Biochemist: How does a nanobody grip acidic, water-loving helices and the hydrophobic residues along a neighbouring strand? That is the problem posed by this site on a universal stress protein from Lentibacillus.

The target sequence: MFCEKMVFAYDGSDVAKKALEKTVAIAKTNASIQIDVLFASELPQTPYVIEDVFEDMQQSMHEHGDAILTETKEKLSSLPNHIDYYAVEGRAPQTILQHAADQACDLIVIGNRGLTGIKEFLGSVSHYVVHHSQVPVLVVR

The starting nanobody: EVQLVESGGGLVQTGDSLRLSCAASGSPLSDLDAAWFRQAPGKQRELVARVKVDGIRWYADFAKVRFTISRDTAKQTVYLQMSSLRPEDTAVYYCAVTKDKKSYWGQGTQVTVSS

Folding the sequences together gives this model.
Amino acid sequence: MFCEKMVFAYDGSDVAKKALEKTVAIAKTNASIQIDVLFASELPQTPYVIEDVFEDMQQSMHEHGDAILTETKEKLSSLPNHIDYYAVEGRAPQTILQHAADQACDLIVIGNRGLTGIKEFLGSVSHYVVHHSQVPVLVVR
Amino acid sequence: EVQLVESGGGLVQTGDSLRLSCAASGSPLSDLDAAWFRQAPGKQRELVARVKVDGIRWYADFAKVRFTISRDTAKQTVYLQMSSLRPEDTAVYYCAVTKDKKSYWGQGTQVTVSS
Repeated sequence: MFCEKMVFAYDGSDVAKKALEKTVAIAKTNASIQIDVLFASELPQTPYVIEDVFEDMQQSMHEHGDAILTETKEKLSSLPNHIDYYAVEGRAPQTILQHAADQACDLIVIGNRGLTGIKEFLGSVSHYVVHHSQVPVLVVR
Repeated sequence: EVQLVESGGGLVQTGDSLRLSCAASGSPLSDLDAAWFRQAPGKQRELVARVKVDGIRWYADFAKVRFTISRDTAKQTVYLQMSSLRPEDTAVYYCAVTKDKKSYWGQGTQVTVSS
């Protein structure tokens, strides 16, 4: 078995869609593999944002994340695997690592976003996750 | 008319676990988005967790590791399992549901975490 449980972090981008394809390929190797699909997005943490504006931003983020995860559910509907869907208000790299630990995931699957500064091959999220992960990380381009 | 009754709050010590319950009546829970919010003294009410009709679960960052939202549609009950409680979790916890873009709220249950 390639893994027992994986977390796939998805933001709807084209790179993340390629990572989704790899997640499907892994899932097809064994119906017993469990999959967590994770959307993470951060809201401003400043006291200067008034309550009405904050609530509108939260609602917009939830609608966006819901749309992404609903589309993903449709794409994964033919798999026999057990799949759970999570959305978290939080910083993506910390959320991904924390989810993997909390849910005992033994594989993290993420898309590449490009590197800051020199080349755009590995984004800040994937860079942080690779550096701090206690489990294998599959970074898909 | 949807009605919600929270229970399970109380005084606990740092590190304890606590399970909050929210009994829903007036509409099938399977048709409702359900959520827990909390409000500490002097702070704004904040989302703790939400479970959508389609099963998508939302968590605030502070809650993702330590708290789990679930529901039992047969018992018409929404749960919040809280573990590793800290003094900063001290708040009134509110159950809420949404039907047709209208929100219904319980009266809240107090959770107090002592150091």

Structural biologist: Every structure and outcome here is computed, not measured. Numbering runs sequentially along each chain, without an antibody scheme.

Biochemist: The binder's I56, in CDR2, rests against target L69. What does I56N do to the strength of the complex?

Structural biologist: It is predicted to weaken it greatly. No reliable binding arrangement emerges, probably because a polar amide covers leucine poorly.

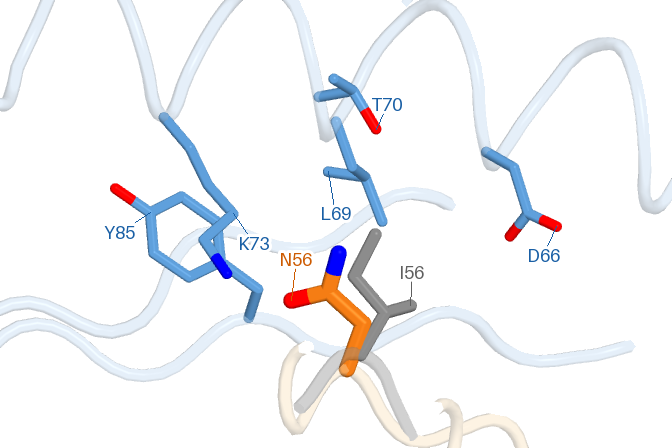
I56N, overlaid on the earlier pose, near target D66, L69 and Y85, with old side chains gray, new ones orange and target residues blue. These views use one predicted model apiece and draw its polar contacts as dashes; the description keeps to bonds found in a majority of the models.

Biochemist: Binder R50, also in CDR2, hydrogen-bonds to target H62. Is binding worse or better with R50S plus I56R?

Structural biologist: Much worse, the prediction says, again without a dependable pose. Serine may be too short, or arginine too polar beside L69.

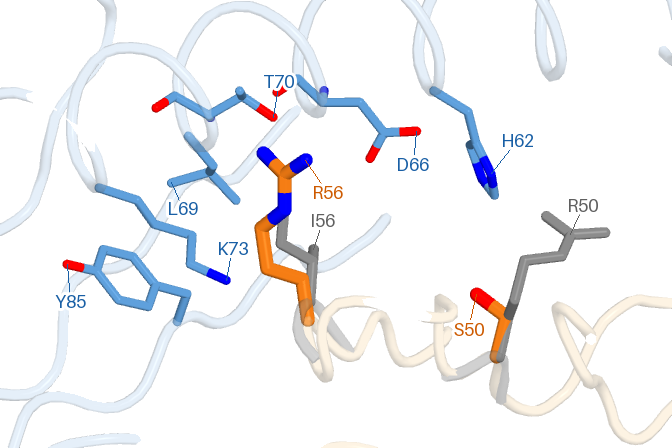
R50S and I56R, overlaid on the earlier pose, near target H62, D66 and L69.

Biochemist: In the same loop, W58 contacts target F39, M61, H62, G65 and A87 through E89, and hydrogen-bonds to D66. Up, down or flat after W58Y?

Structural biologist: Far down, as modelled, with no trustworthy placement. Tyrosine presumably cannot reproduce the indole's broad surface and hydrogen-bond geometry.

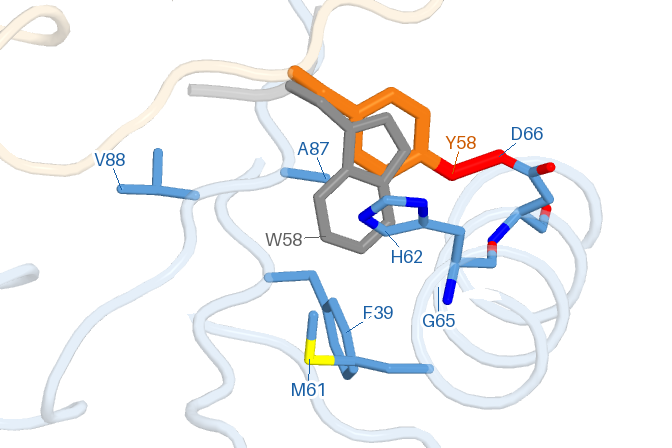
W58Y among target F39, H62, D66 and V88.

Biochemist: Binder R57 and Y59 pair backbone to backbone with target A87, and Y59 also with E89. What do R57L and Y59T do together?

Structural biologist: Nothing notable is predicted. L57 only grazes A87, but T59 keeps both pairings, which need no particular side chain. The starting design stays.

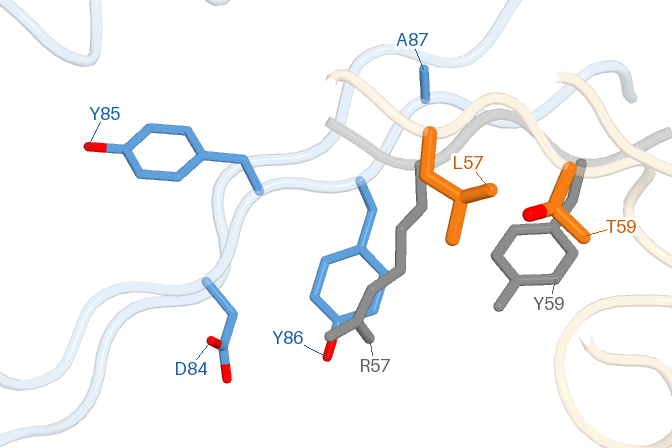
R57L and Y59T beside target Y85, Y86 and A87.

Biochemist: K52, in CDR2, forms a salt bridge with target D66. Worse or better with K52R?

Structural biologist: Better, by prediction. Arginine keeps the bridge and adds a hydrogen bond to target T70, plausibly because guanidinium offers more donors. This becomes the best design so far.

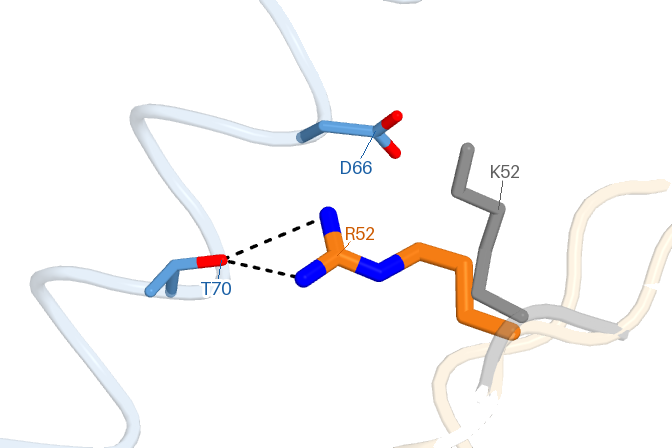
K52R with target D66 and T70.

Biochemist: Binder R50 and R52 now both bridge to target D66, besides bonding to H62 and T70 respectively. Up, down or flat with R50N and R52S?

Structural biologist: Sharply down in the prediction, with no settled pose. Removing both positive charges likely leaves that aspartate without a partner.

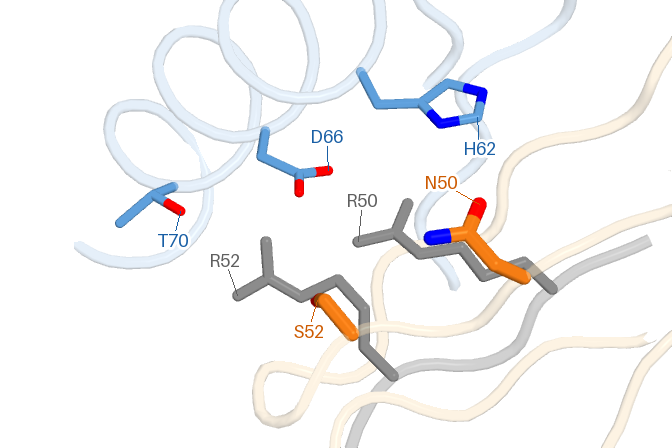
R50N and R52S near target H62, D66 and T70.

Biochemist: In the best design so far, R57 and Y59 pair with the target strand and touch its Y86, while R57 also bridges to D84. What do R57N and Y59I do?

Structural biologist: They greatly weaken predicted binding and leave the pose uncertain. Asparagine favors strands poorly, but since R57L with Y59T is tolerated, lost side-chain contacts alone don't explain this.

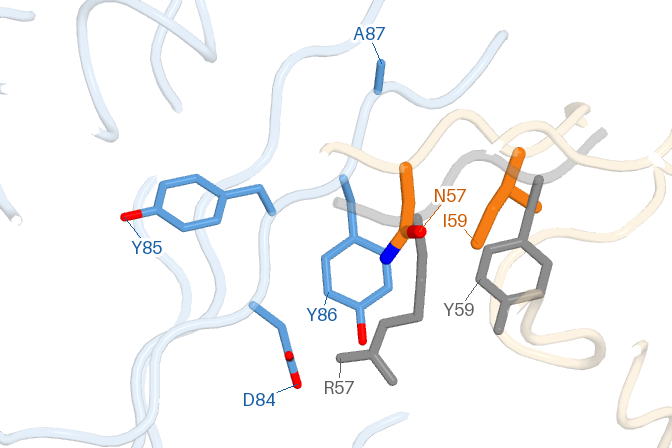
R57N and Y59I beside target D84, Y86 and A87.

Biochemist: Binder I56 now touches target L69 and Y85, and Y59 leans on Y86. Worse or better with I56F and Y59W?

Structural biologist: Better, computationally, and both are carried forward. F56 spreads across target D66, L69, T70, K73 and Y85, with a backbone hydrogen bond to D66. W59 keeps the tyrosine's contacts. The wider coverage at 56 is a plausible cause, though neither substitution is isolated.

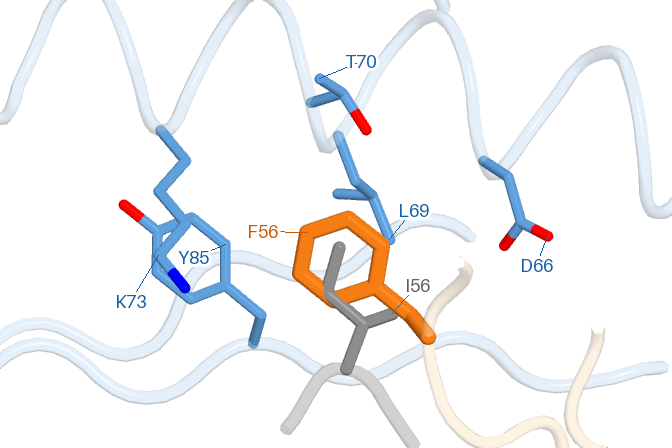
I56F against target D66, L69, T70, K73 and Y85.

Biochemist: In that design, CDR2's D54 has no steady partner and R57 only brushes target A87. Up, down or flat after D54H and R57T?

Structural biologist: Predicted up, giving a new best design so far. H54 merely skims target D66, and T57 skims A87, so direct contacts explain little. Removing a negative charge near acidic residues may help, as may threonine's preference for strands.

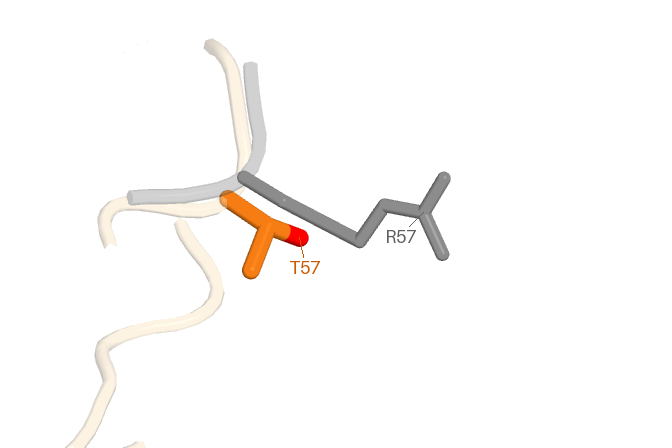
R57T, with no target residue close enough to draw.

Biochemist: Binder T57 grazes target A87, and S103, in CDR3, grazes E55 and Q59. What do T57I and S103Y do?

Structural biologist: Nothing notable to predicted strength, so neither is kept. I57 stays peripheral. Y103 lies against E55 and Q59 and hydrogen-bonds to target Q58, but binder R50 loses its own bond to Q58, perhaps cancelling the gain.

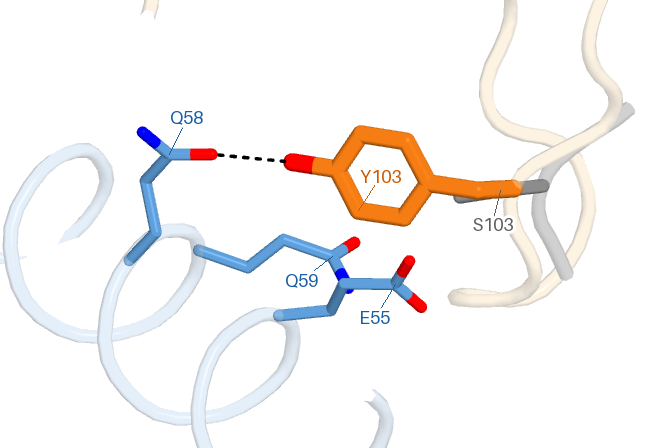
S103Y with target E55, Q58 and Q59.

Biochemist: CDR2's G55 makes only glancing contact with target D66, as T57 does with A87. Worse or better with G55R and T57D?

Structural biologist: Much worse, as computed. R55 gains a salt bridge to D66, but binder R52 loses its packing against target H62, E63 and D66. The arginines may compete, the turn may need glycine, or D57, still hardly touching A87, may suit the strand poorly.

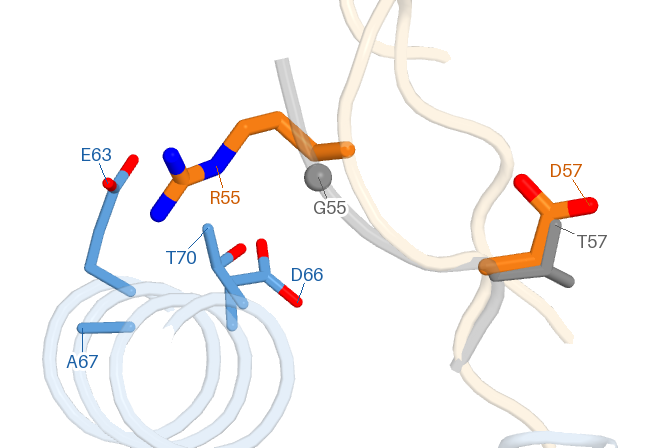
G55R and T57D near target E63, D66 and T70.

Biochemist: Binder F56 covers target D66, L69, T70 and Y85, while S103 hardly reaches E55 and Q59. Up, down or flat with F56H and S103Y?

Structural biologist: Far down in the model, with no credible pose. S103Y is tolerated alongside T57I, so suspicion falls on histidine, probably too polar for this patch.

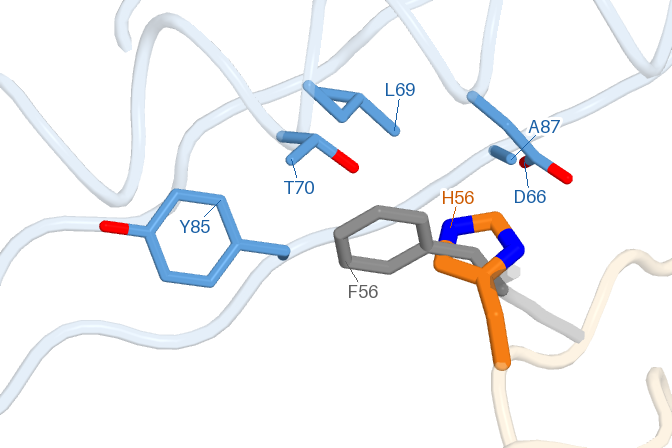
F56H, overlaid on the earlier pose, near target L69, T70 and Y85.

Biochemist: Binder R52 lies along target H62 and E63 and bridges to D66, while CDR3's T98 brushes Q59. What do R52Y and T98S do?

Structural biologist: Predicted binding weakens greatly, and no convincing arrangement remains. The lost salt bridge is the likelier cause, though the pair isn't separated.

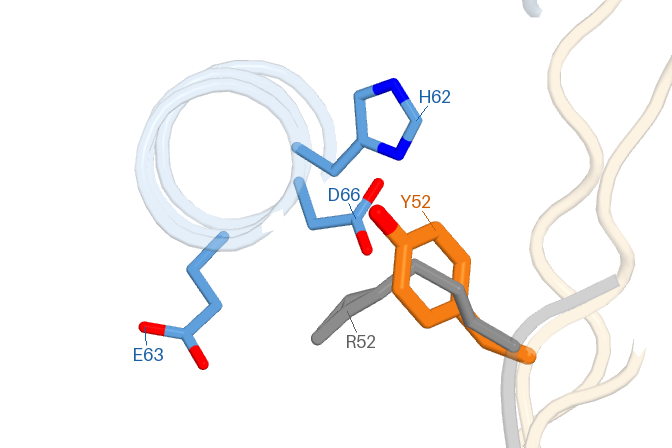
R52Y, overlaid on the earlier pose, near target H62, E63 and D66.

Biochemist: Binder W58 sits between target helix and strand, bonded to D66, and CDR3's K101 skims Q59 and E63. Worse or better with W58L and K101Q?

Structural biologist: Much worse, the model suggests. L58 still touches both helix and strand but loses F39, G65 and the D66 bond, and binder D61 loses its backbone pairing with target E89. Q101 only brushes Q59. As with tyrosine, a smaller side chain seems inadequate at 58.

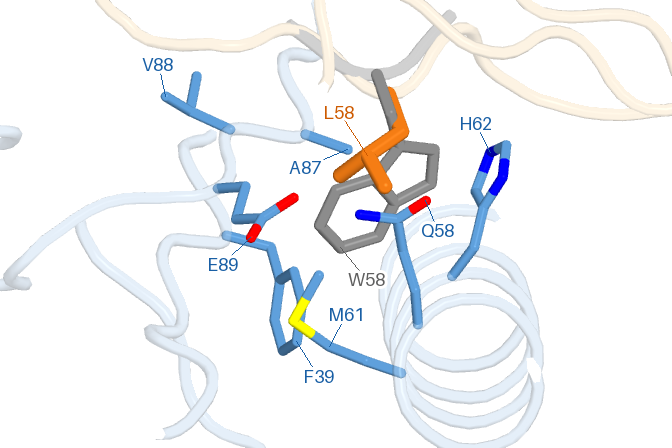
W58L among target F39, M61, H62, A87 and V88.

Biochemist: Binder R52 bridges to target D66, and F56 covers L69 and Y85. Up, down or flat with R52A and F56D?

Structural biologist: Steeply down by prediction, with no reliable pose. This removes a positive charge and puts a carboxylate on a hydrophobic patch near D66, both likely costly.

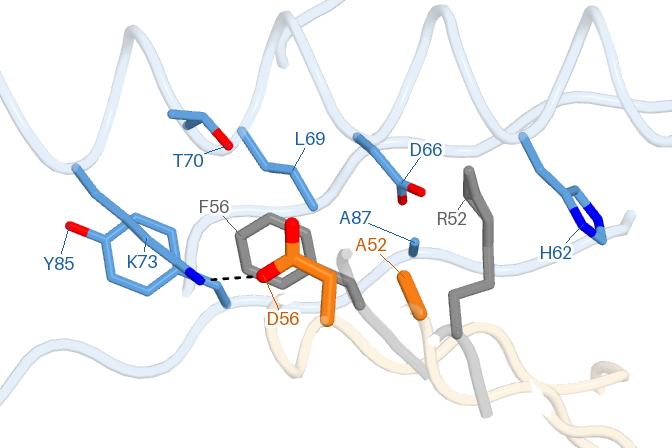
R52A and F56D, overlaid on the earlier pose, near target D66, L69 and Y85.

Biochemist: With binder F56 on that patch and S103 just reaching target E55 and Q59, what do F56L and S103F do?

Structural biologist: They weaken the predicted complex, though less drastically. L56 keeps L69 and the backbone bond to D66 and touches A87, but loses T70 and Y85. F103 rests against E55. Leucine may simply cover too little, though either substitution could contribute.

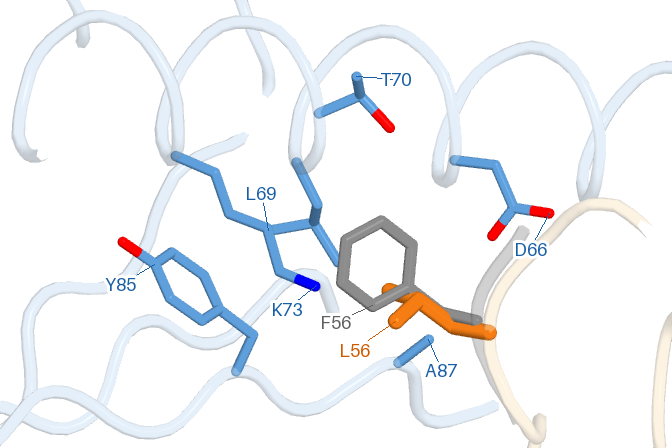
F56L near target L69, T70, Y85 and A87.

Biochemist: Which design comes out best overall?

Structural biologist: The one carrying K52R, D54H, I56F, R57T and Y59W, predicted to bind far better than the start, with a confidently modelled interface.

Its sequence: EVQLVESGGGLVQTGDSLRLSCAASGSPLSDLDAAWFRQAPGKQRELVARVRVHGFTWWADFAKVRFTISRDTAKQTVYLQMSSLRPEDTAVYYCAVTKDKKSYWGQGTQVTVSS

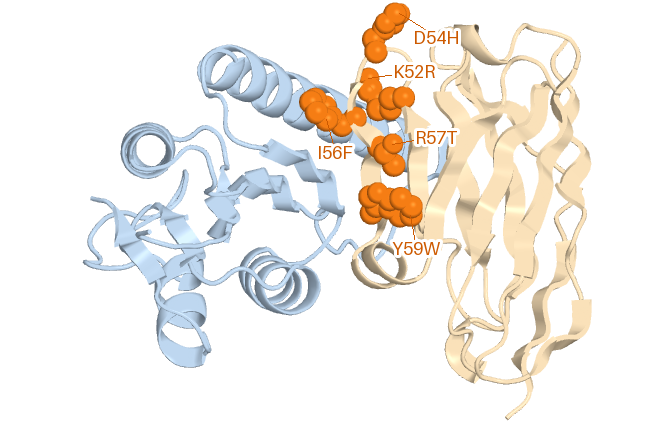
The final complex, target pale blue and binder pale orange, with side chains that differ from the start as orange spheres.

Biochemist: So what does this target want from a binder?

Structural biologist: The predictions favor an interface centred on CDR2. Tryptophan at 58 spans helix and strand while bonding to target D66. Arginine at 52 pairs with that aspartate, and arginine at 50 bonds to target Q58 and H62. Position 56 suits a large hydrophobic side chain, preferably phenylalanine, over target L69 and Y85.

The backbones of binder 59 and 61 pair with the target strand at A87 and E89. Side chains at 57 and 59 have some latitude, with threonine and tryptophan in the best design. Framework residues extend the surface, including binder R45 to target E51 and K64 to H99, while larger side chains at CDR3 position 103 bring no evident gain.

The predictions argue against polar or charged residues at 56, shrinking W58, or giving up the arginines at 50 and 52. More tentatively, they discourage replacing G55 with arginine, or putting asparagine or aspartate at 57.